Student: The target is a CheY-like response regulator receiver protein from Sphaerotilaceae, with this sequence: MSTARRQVLYIEDEPLNAELMQALFEQRPHLDLVIAVDGAQAFALGPTIRPVLLLVDLRLPDCLGSELLPLLRLRFGWRQVPAVAVTAEHGFGGGSGAFVEVWHKPLDLDHVLQRLDEWLPPD

The starting design is a 66-residue minibinder: SEEEKRERFARLFKIAFVVVIKQSGLEEARKLFEEFKEVFKEEFSSEELEKIYDEAKEEALAELAQ

The two are predicted to dock like this:
Amino acid sequence: MSTARRQVLYIEDEPLNAELMQALFEQRPHLDLVIAVDGAQAFALGPTIRPVLLLVDLRLPDCLGSELLPLLRLRFGWRQVPAVAVTAEHGFGGGSGAFVEVWHKPLDLDHVLQRLDEWLPPD
Amino acid sequence: SEEEKRERFARLFKIAFVVVIKQSGLEEARKLFEEFKEVFKEEFSSEELEKIYDEAKEEALAELAQ
Repeated sequence: MSTARRQVLYIEDEPLNAELMQALFEQRPHLDLVIAVDGAQAFALGPTIRPVLLLVDLRLPDCLGSELLPLLRLRFGWRQVPAVAVTAEHGFGGGSGAFVEVWHKPLDLDHVLQRLDEWLPPD
Repeated sequence: SEEEKRERFARLFKIAFVVVIKQSGLEEARKLFEEFKEVFKEEFSSEELEKIYDEAKEEALAELAQ
């Protein structure tokens, strides 16, 4: 392949949720899912990736995803990278517009795939 | 509360800079830190952020020495 796959960073500590998202991304081979298990790992991975989309669990072992996002954006120059909040919390209202969308757990898999196809279609 | 939010953010700031120092070294981390100070100056004084940065530096250097 002469073209690198576009990367999506998913910040998620629960292995089963990570496995589910990996299975979804296997259906979209033009996308490469990169998983960080917490905020510290997201910072550690950041220099080696250029994500086109961020999927951020709001509850992480070391931080809140809503507070992590602006730091990642400033550190790595990702201000223009769209971010989705992923949460089990039903009262979250989008957090000041930093997130383009909120995906509530359990994830609606058809909705996730539809959004990936809309935002990140194959070349 | 507002105080809890400030403390939580300070802890995350420290986590971020421990990682940045280990990845990029003190010179690059300091440049980034100066940018962060400007961005967050309405929420934290320079003195507060310097204290957090010094703690992050101490921790990062201790981890690198292991």

Where do they meet?

Tutor: The target offers a largely hydrophobic patch: Ala40, Phe43, Ala44, Pro47, Leu68, Pro70, Leu71 and Leu74 in helices, and Cys63 and Leu64 in a loop. Its charged residues are Asp62, in that loop, and the helical Glu67 and Arg75.

The binder's first helix lays Leu12, Ile15, Ala16 and Val19 across this patch, while its Arg8 pairs with the target's Glu67. Its second helix covers the target's Leu71, Leu74 and Arg75. All structures and binding effects here are computed, and none is measured. Each design is compared with its parent, the best design so far.

Student: What happens with Q23N and S24E together?

Tutor: The pair is predicted to weaken binding, so the starting design stays. The binder's Gln23 hydrogen-bonds to the backbone of the target's Phe43 and Ala44 and touches Pro47, and both Gln23 and Ser24 hydrogen-bond to the target's Arg75. The variant has no reliable placement. The shorter asparagine may fall short of that backbone, but the two swaps cannot be separated.

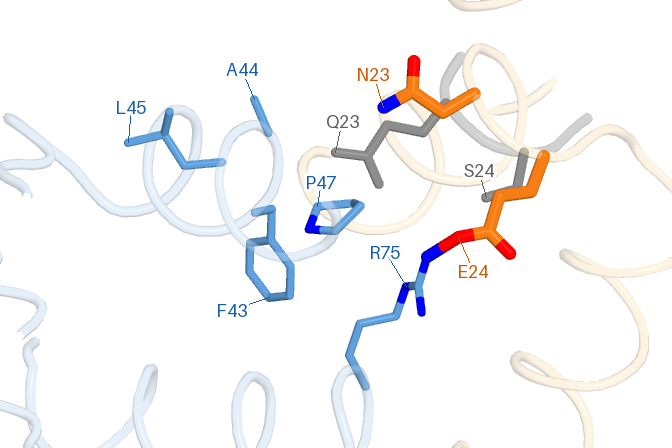
Q23N and S24E near the target's Phe43, Ala44, Pro47 and Arg75, with old side chains gray, new ones orange and target residues blue. Here and below, any dashes link polar atoms that lie close in one sampled model; the text counts only contacts that most of the models share.

Student: And F40Y, in the second helix?

Tutor: It is predicted to be neutral, and the parent is unchanged. Either ring rests against the target's Leu71, and the added hydroxyl finds no evident partner.

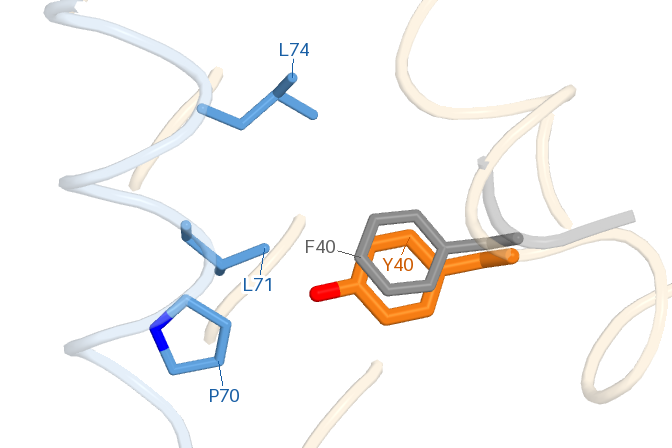
F40Y beside the target's Pro70, Leu71 and Leu74.

Student: What about E35L together with F40Y?

Tutor: The modelled interface improves greatly, and this becomes the parent. The binder's Glu35 has no lasting contact, whereas Leu35 meets the target's Leu74. Tyr40 stays on the target's Leu71, though the binder's Phe9 loosens from it. Since F40Y alone is neutral, E35L probably supplies the gain by putting a hydrophobic side chain next to a leucine. Whether it needs Tyr40 is untested.

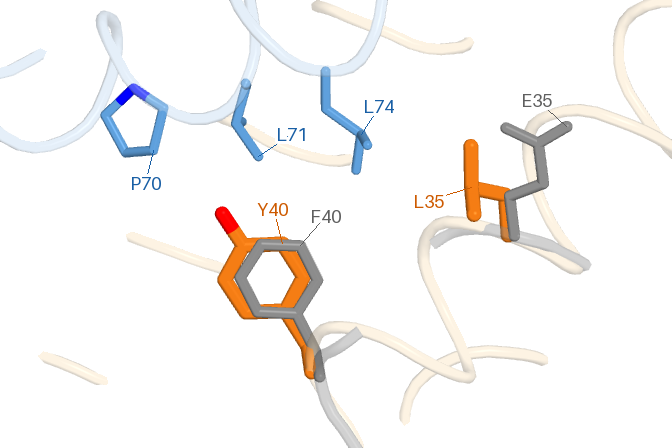
E35L and F40Y with the target's Pro70, Leu71 and Leu74.

Student: How do I15V and L35M fare?

Tutor: They rank far worse and are dropped. In the parent, Ile15 lies against the target's Ala40 and Asp62, and Leu35 against its Leu74. The variant cannot be placed with confidence. Valine is shorter and methionine more flexible, so either might spoil the fit despite being hydrophobic.

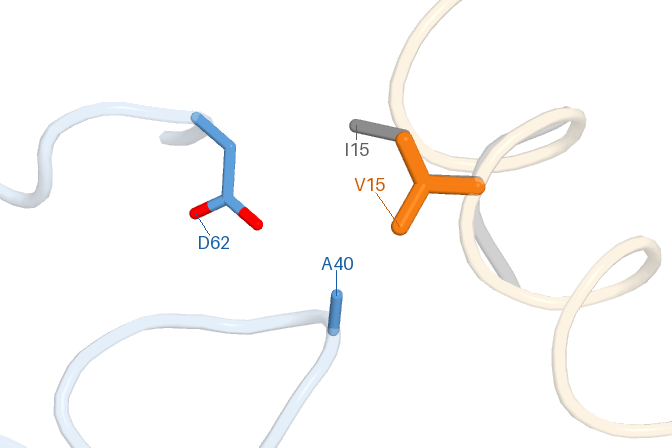
I15V next to the target's Ala40 and Asp62.

Student: What does F9Y do?

Tutor: It is predicted to strengthen binding and is carried forward. Phe9 only grazes the target's Leu71, while Tyr9 lies against its Glu67, a polar neighbour that may suit a hydroxyl-bearing ring. Elsewhere, the binder's Phe13 gains contact with Leu71 and its Glu28 forms a salt bridge with the target's Arg75, while Gln23 leaves the target's Pro47. The benefit may come partly from these shifts.

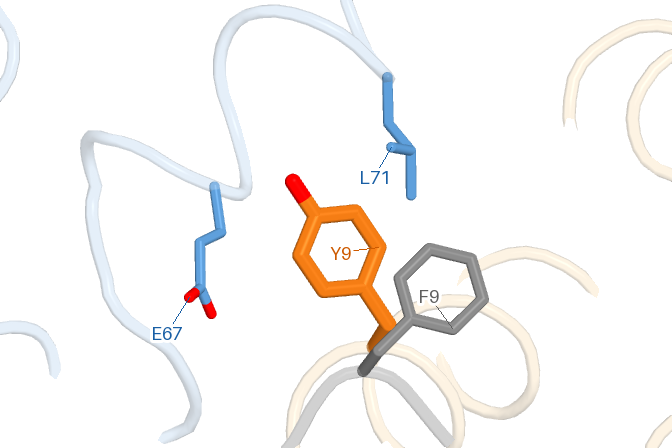
F9Y with the target's Glu67 and Leu71.

Student: Suppose we make A16G and E28P.

Tutor: The calculation strongly disfavors that design. Ala16 sits against the target's Phe43, which glycine hardly reaches, and proline gives up Glu28's salt bridge with the target's Arg75. Both new residues also tend to destabilize helices, so lost contacts and a less stable fold could each contribute.

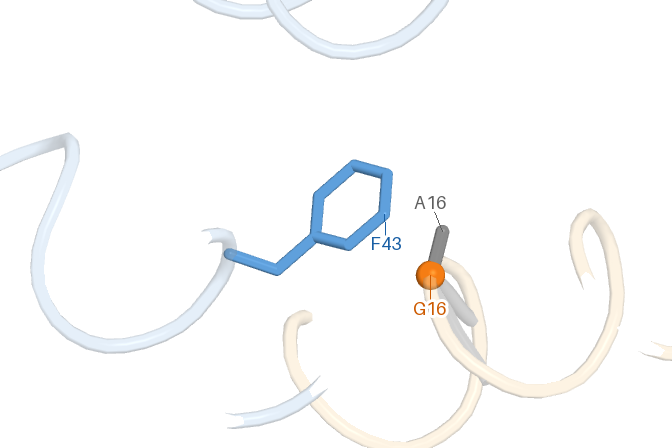
A16G facing the target's Phe43.

Student: And L32H by itself?

Tutor: It is predicted to be highly deleterious, so Leu32 stays. That leucine leans on the target's Arg75, whose side chain has a hydrocarbon stretch before its charged tip. With histidine, no dependable binding arrangement emerges. A rigid, polar ring is presumably a poor substitute there.

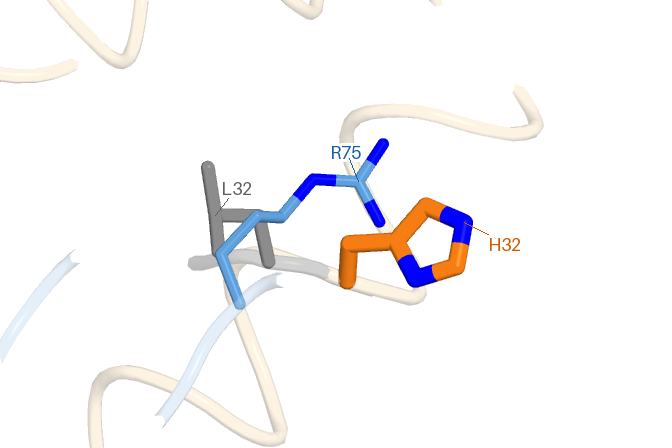
L32H, laid onto the parent's pose, beside the target's Arg75.

Student: What comes of R8N with Y9K?

Tutor: The modelled interface deteriorates sharply, and neither swap is kept. Arg8 rests on the target's Leu64 and forms a salt bridge with its Glu67, but Asn8 only brushes them. Lys9 scarcely meets Glu67, which Tyr9 covers. A nearby positive charge apparently cannot stand in for side chains that reach their partners.

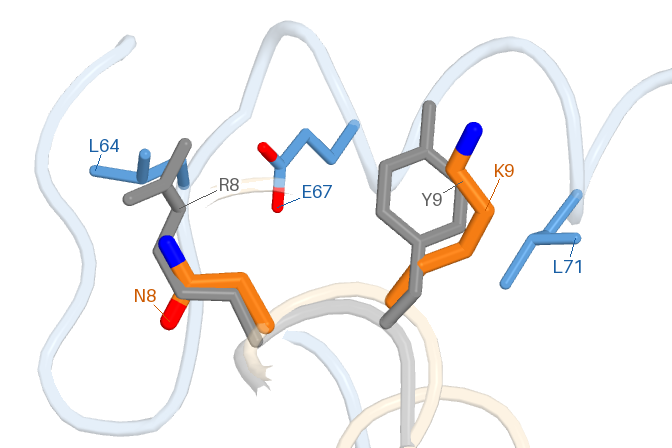
R8N and Y9K near the target's Leu64, Glu67 and Leu71.

Student: How about R8S and F13L?

Tutor: This design also ranks far below the parent. Ser8 hydrogen-bonds to the target's Glu67, but loses arginine's salt bridge and its contact with Leu64. Leu13 hardly reaches the target's Leu71, which Phe13 touches. The binder's Leu32 and Phe36 also come away from the target's Arg75 and Leu74, respectively, so the disturbance appears to spread to the second helix.

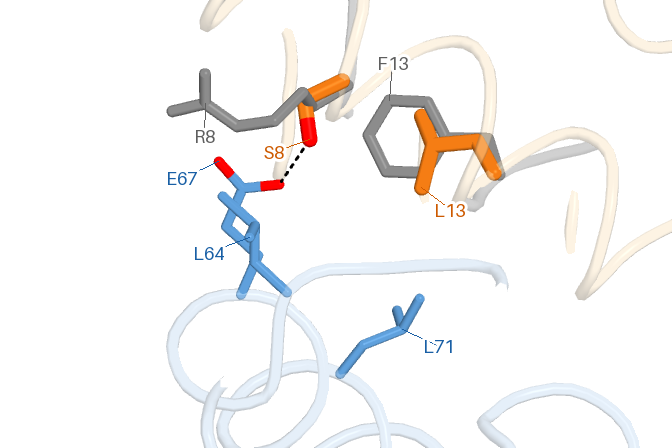
R8S and F13L with the target's Leu64, Glu67 and Leu71.

Student: What if we put in methionines, with A16M and V39M?

Tutor: Together they are predicted to weaken binding, and the parent stands. Met16 keeps alanine's contact with the target's Phe43 and adds Leu71, while Met39, like valine, touches the target's Leu74. The binder's Val20 and Leu32 gain contacts with Arg75 and Leu74, respectively. However, the Glu28 salt bridge goes, and Leu35 leaves Leu74. The extra bulk may displace better interactions than it creates.

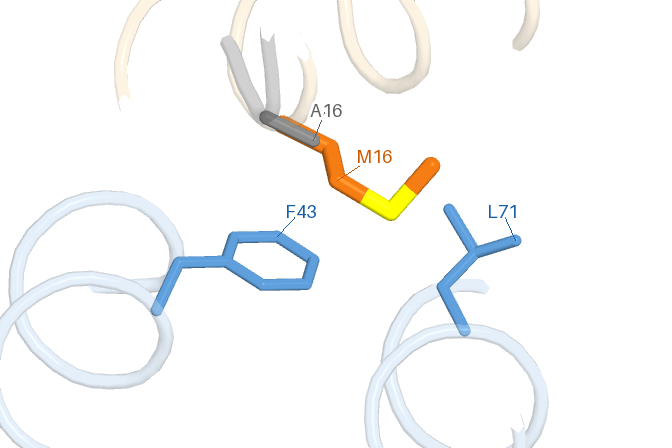
A16M with the target's Phe43 and Leu71.

Student: And L32I with F36L?

Tutor: That pair ranks worse and is set aside. Ile32 still leans on the target's Arg75, as leucine does. Phe36 spans the target's Leu71 and Leu74, whereas Leu36 only skims them. Losing the broad ring is the likelier cause, though neither swap is tested alone.

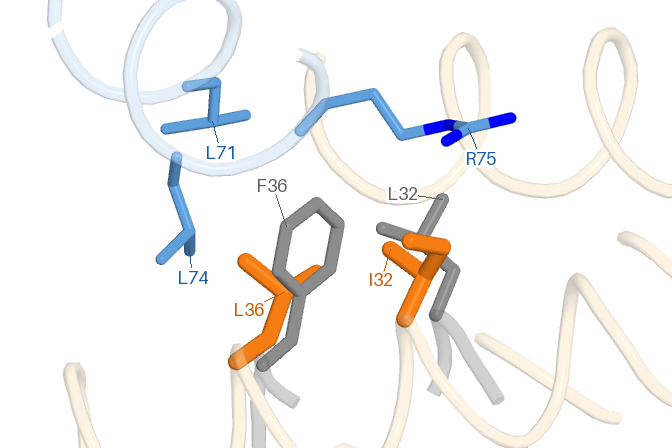
L32I and F36L near the target's Leu71, Leu74 and Arg75.

Student: What is the outcome for K5E and F13W?

Tutor: They are strongly disfavored by the calculation. Lys5 makes only glancing contact with the target's Glu67, but Glu5 puts a like charge close to it. Trp13 touches the target's Leu71 just as Phe13 does. Repulsion is a plausible explanation, although the larger ring might also fit poorly.

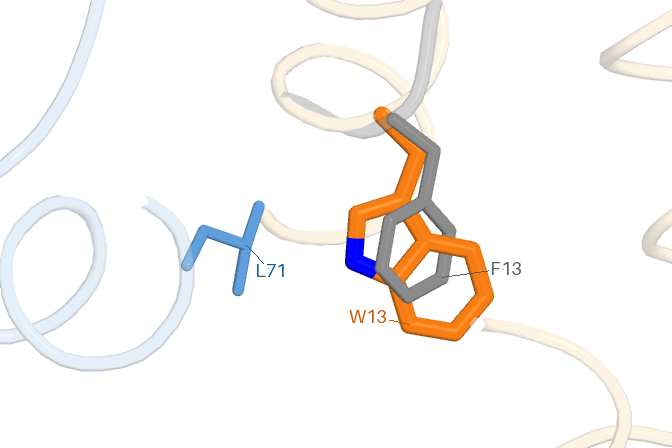
F13W against the target's Leu71.

Student: What does E28R do alone?

Tutor: It is predicted to weaken binding severely, so Glu28 remains. The glutamate forms a salt bridge with the target's Arg75, and with arginine the binder has no trustworthy placement. The swap probably turns attraction into repulsion.

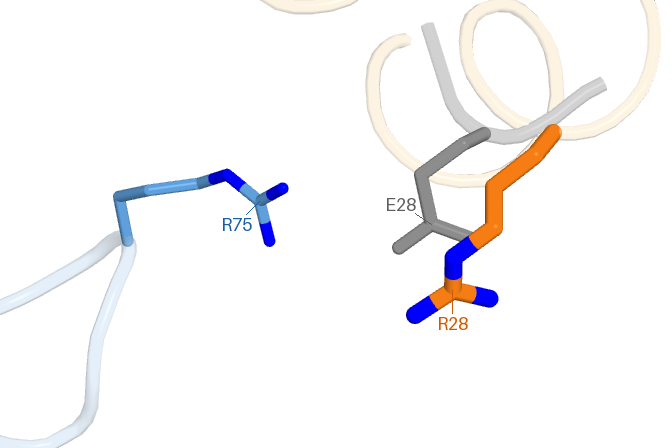
E28R, laid onto the parent's pose, near the target's Arg75.

Student: How do K5Y and L35V compare with the parent?

Tutor: They rank about level with it and are not adopted. Tyr5, like lysine, makes little contact with the target's Glu67, and Val35 preserves leucine's contact with the target's Leu74. This suggests that position 5 need not be positive and that position 35 accepts a smaller hydrophobic residue.

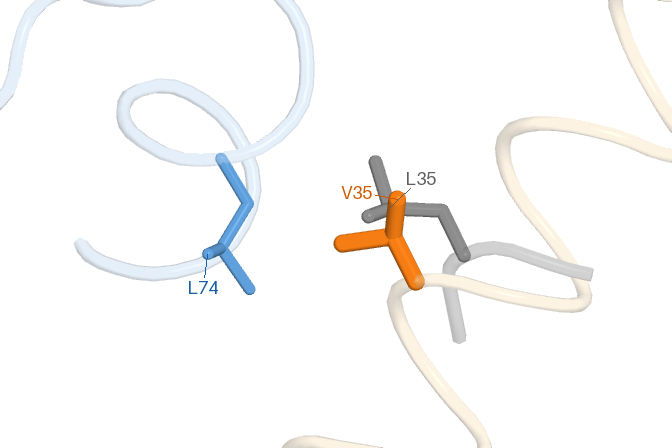
L35V beside the target's Leu74.

Student: And V19L?

Tutor: The modelled interface deteriorates greatly, so Val19 is retained. It nestles among the target's Ala40, Phe43 and Ala44, and the leucine variant cannot be positioned reliably. That space probably has no room for a longer side chain.

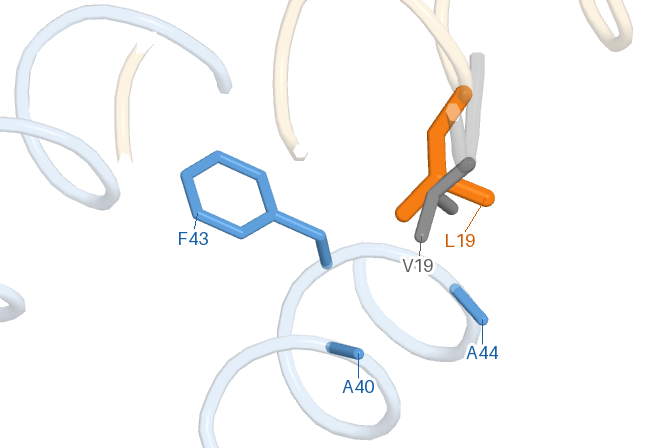
V19L among the target's Ala40, Phe43 and Ala44.

Student: What about S24E with V39A?

Tutor: The combination is predicted to be beneficial and becomes the parent. Ser24 has no steady contact by this stage, whereas Glu24 forms a salt bridge with the target's Arg75 as Glu28 loses its own. Ala39 still touches the target's Leu74, as valine does. A better-placed acid or less crowding could explain the gain. S24E also appears in the disfavored pair with Q23N, which casts suspicion on Asn23, although the parents differ.

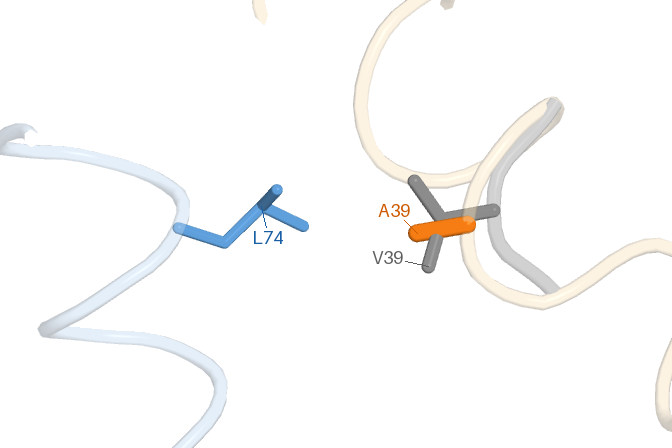
V39A next to the target's Leu74.

Student: Which design is best overall?

Tutor: The one carrying F9Y, S24E, E35L, V39A and F40Y. It ranks far above the start and has a confidently predicted interface. Its sequence is: SEEEKRERYARLFKIAFVVVIKQEGLEEARKLFELFKEAYKEEFSSEELEKIYDEAKEEALAELAQ

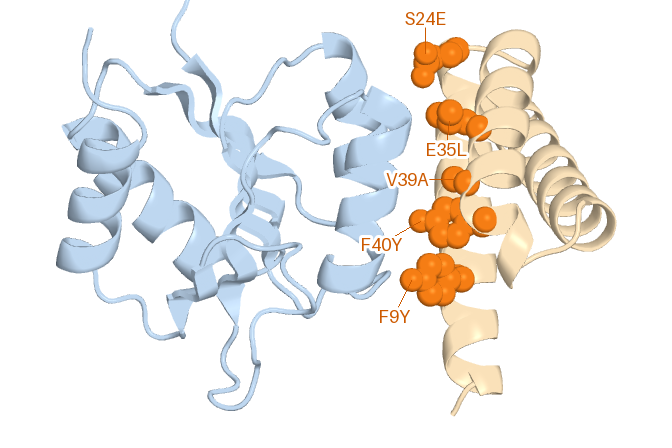
The final complex, with the target pale blue, the binder pale orange and side chains that differ from the start as orange spheres.

Student: So what does this target want from a binder?

Tutor: The predictions favor closely fitted hydrophobic side chains with complementary charges around them. On the binder's first helix, Leu12, never varied, sits among the target's Cys63, Glu67, Leu68 and Leu71, with Phe13 also on Leu71. Ile15, Ala16 and Val19 cover the target's Ala40, Phe43 and Ala44, and Gln23 reaches the backbone of Ala44.

On the second helix, the calculation favors leucine or valine at 35 and a small residue at 39 against the target's Leu74, with Phe36 spanning Leu71 and Leu74. Either phenylalanine or tyrosine serves at 40. The target's Glu67 is best met by Arg8 and Tyr9, and its Arg75 by Leu32 and a glutamate at 24 or 28.

The predictions argue most directly against leucine at 19, histidine at 32 and arginine at 28. With less certainty, because the swaps come in pairs, they also disfavor an acid near Glu67, glycine or proline in the helices, methionines at 16 and 39, and shorter side chains at 8, 13, 15, 23 and 36.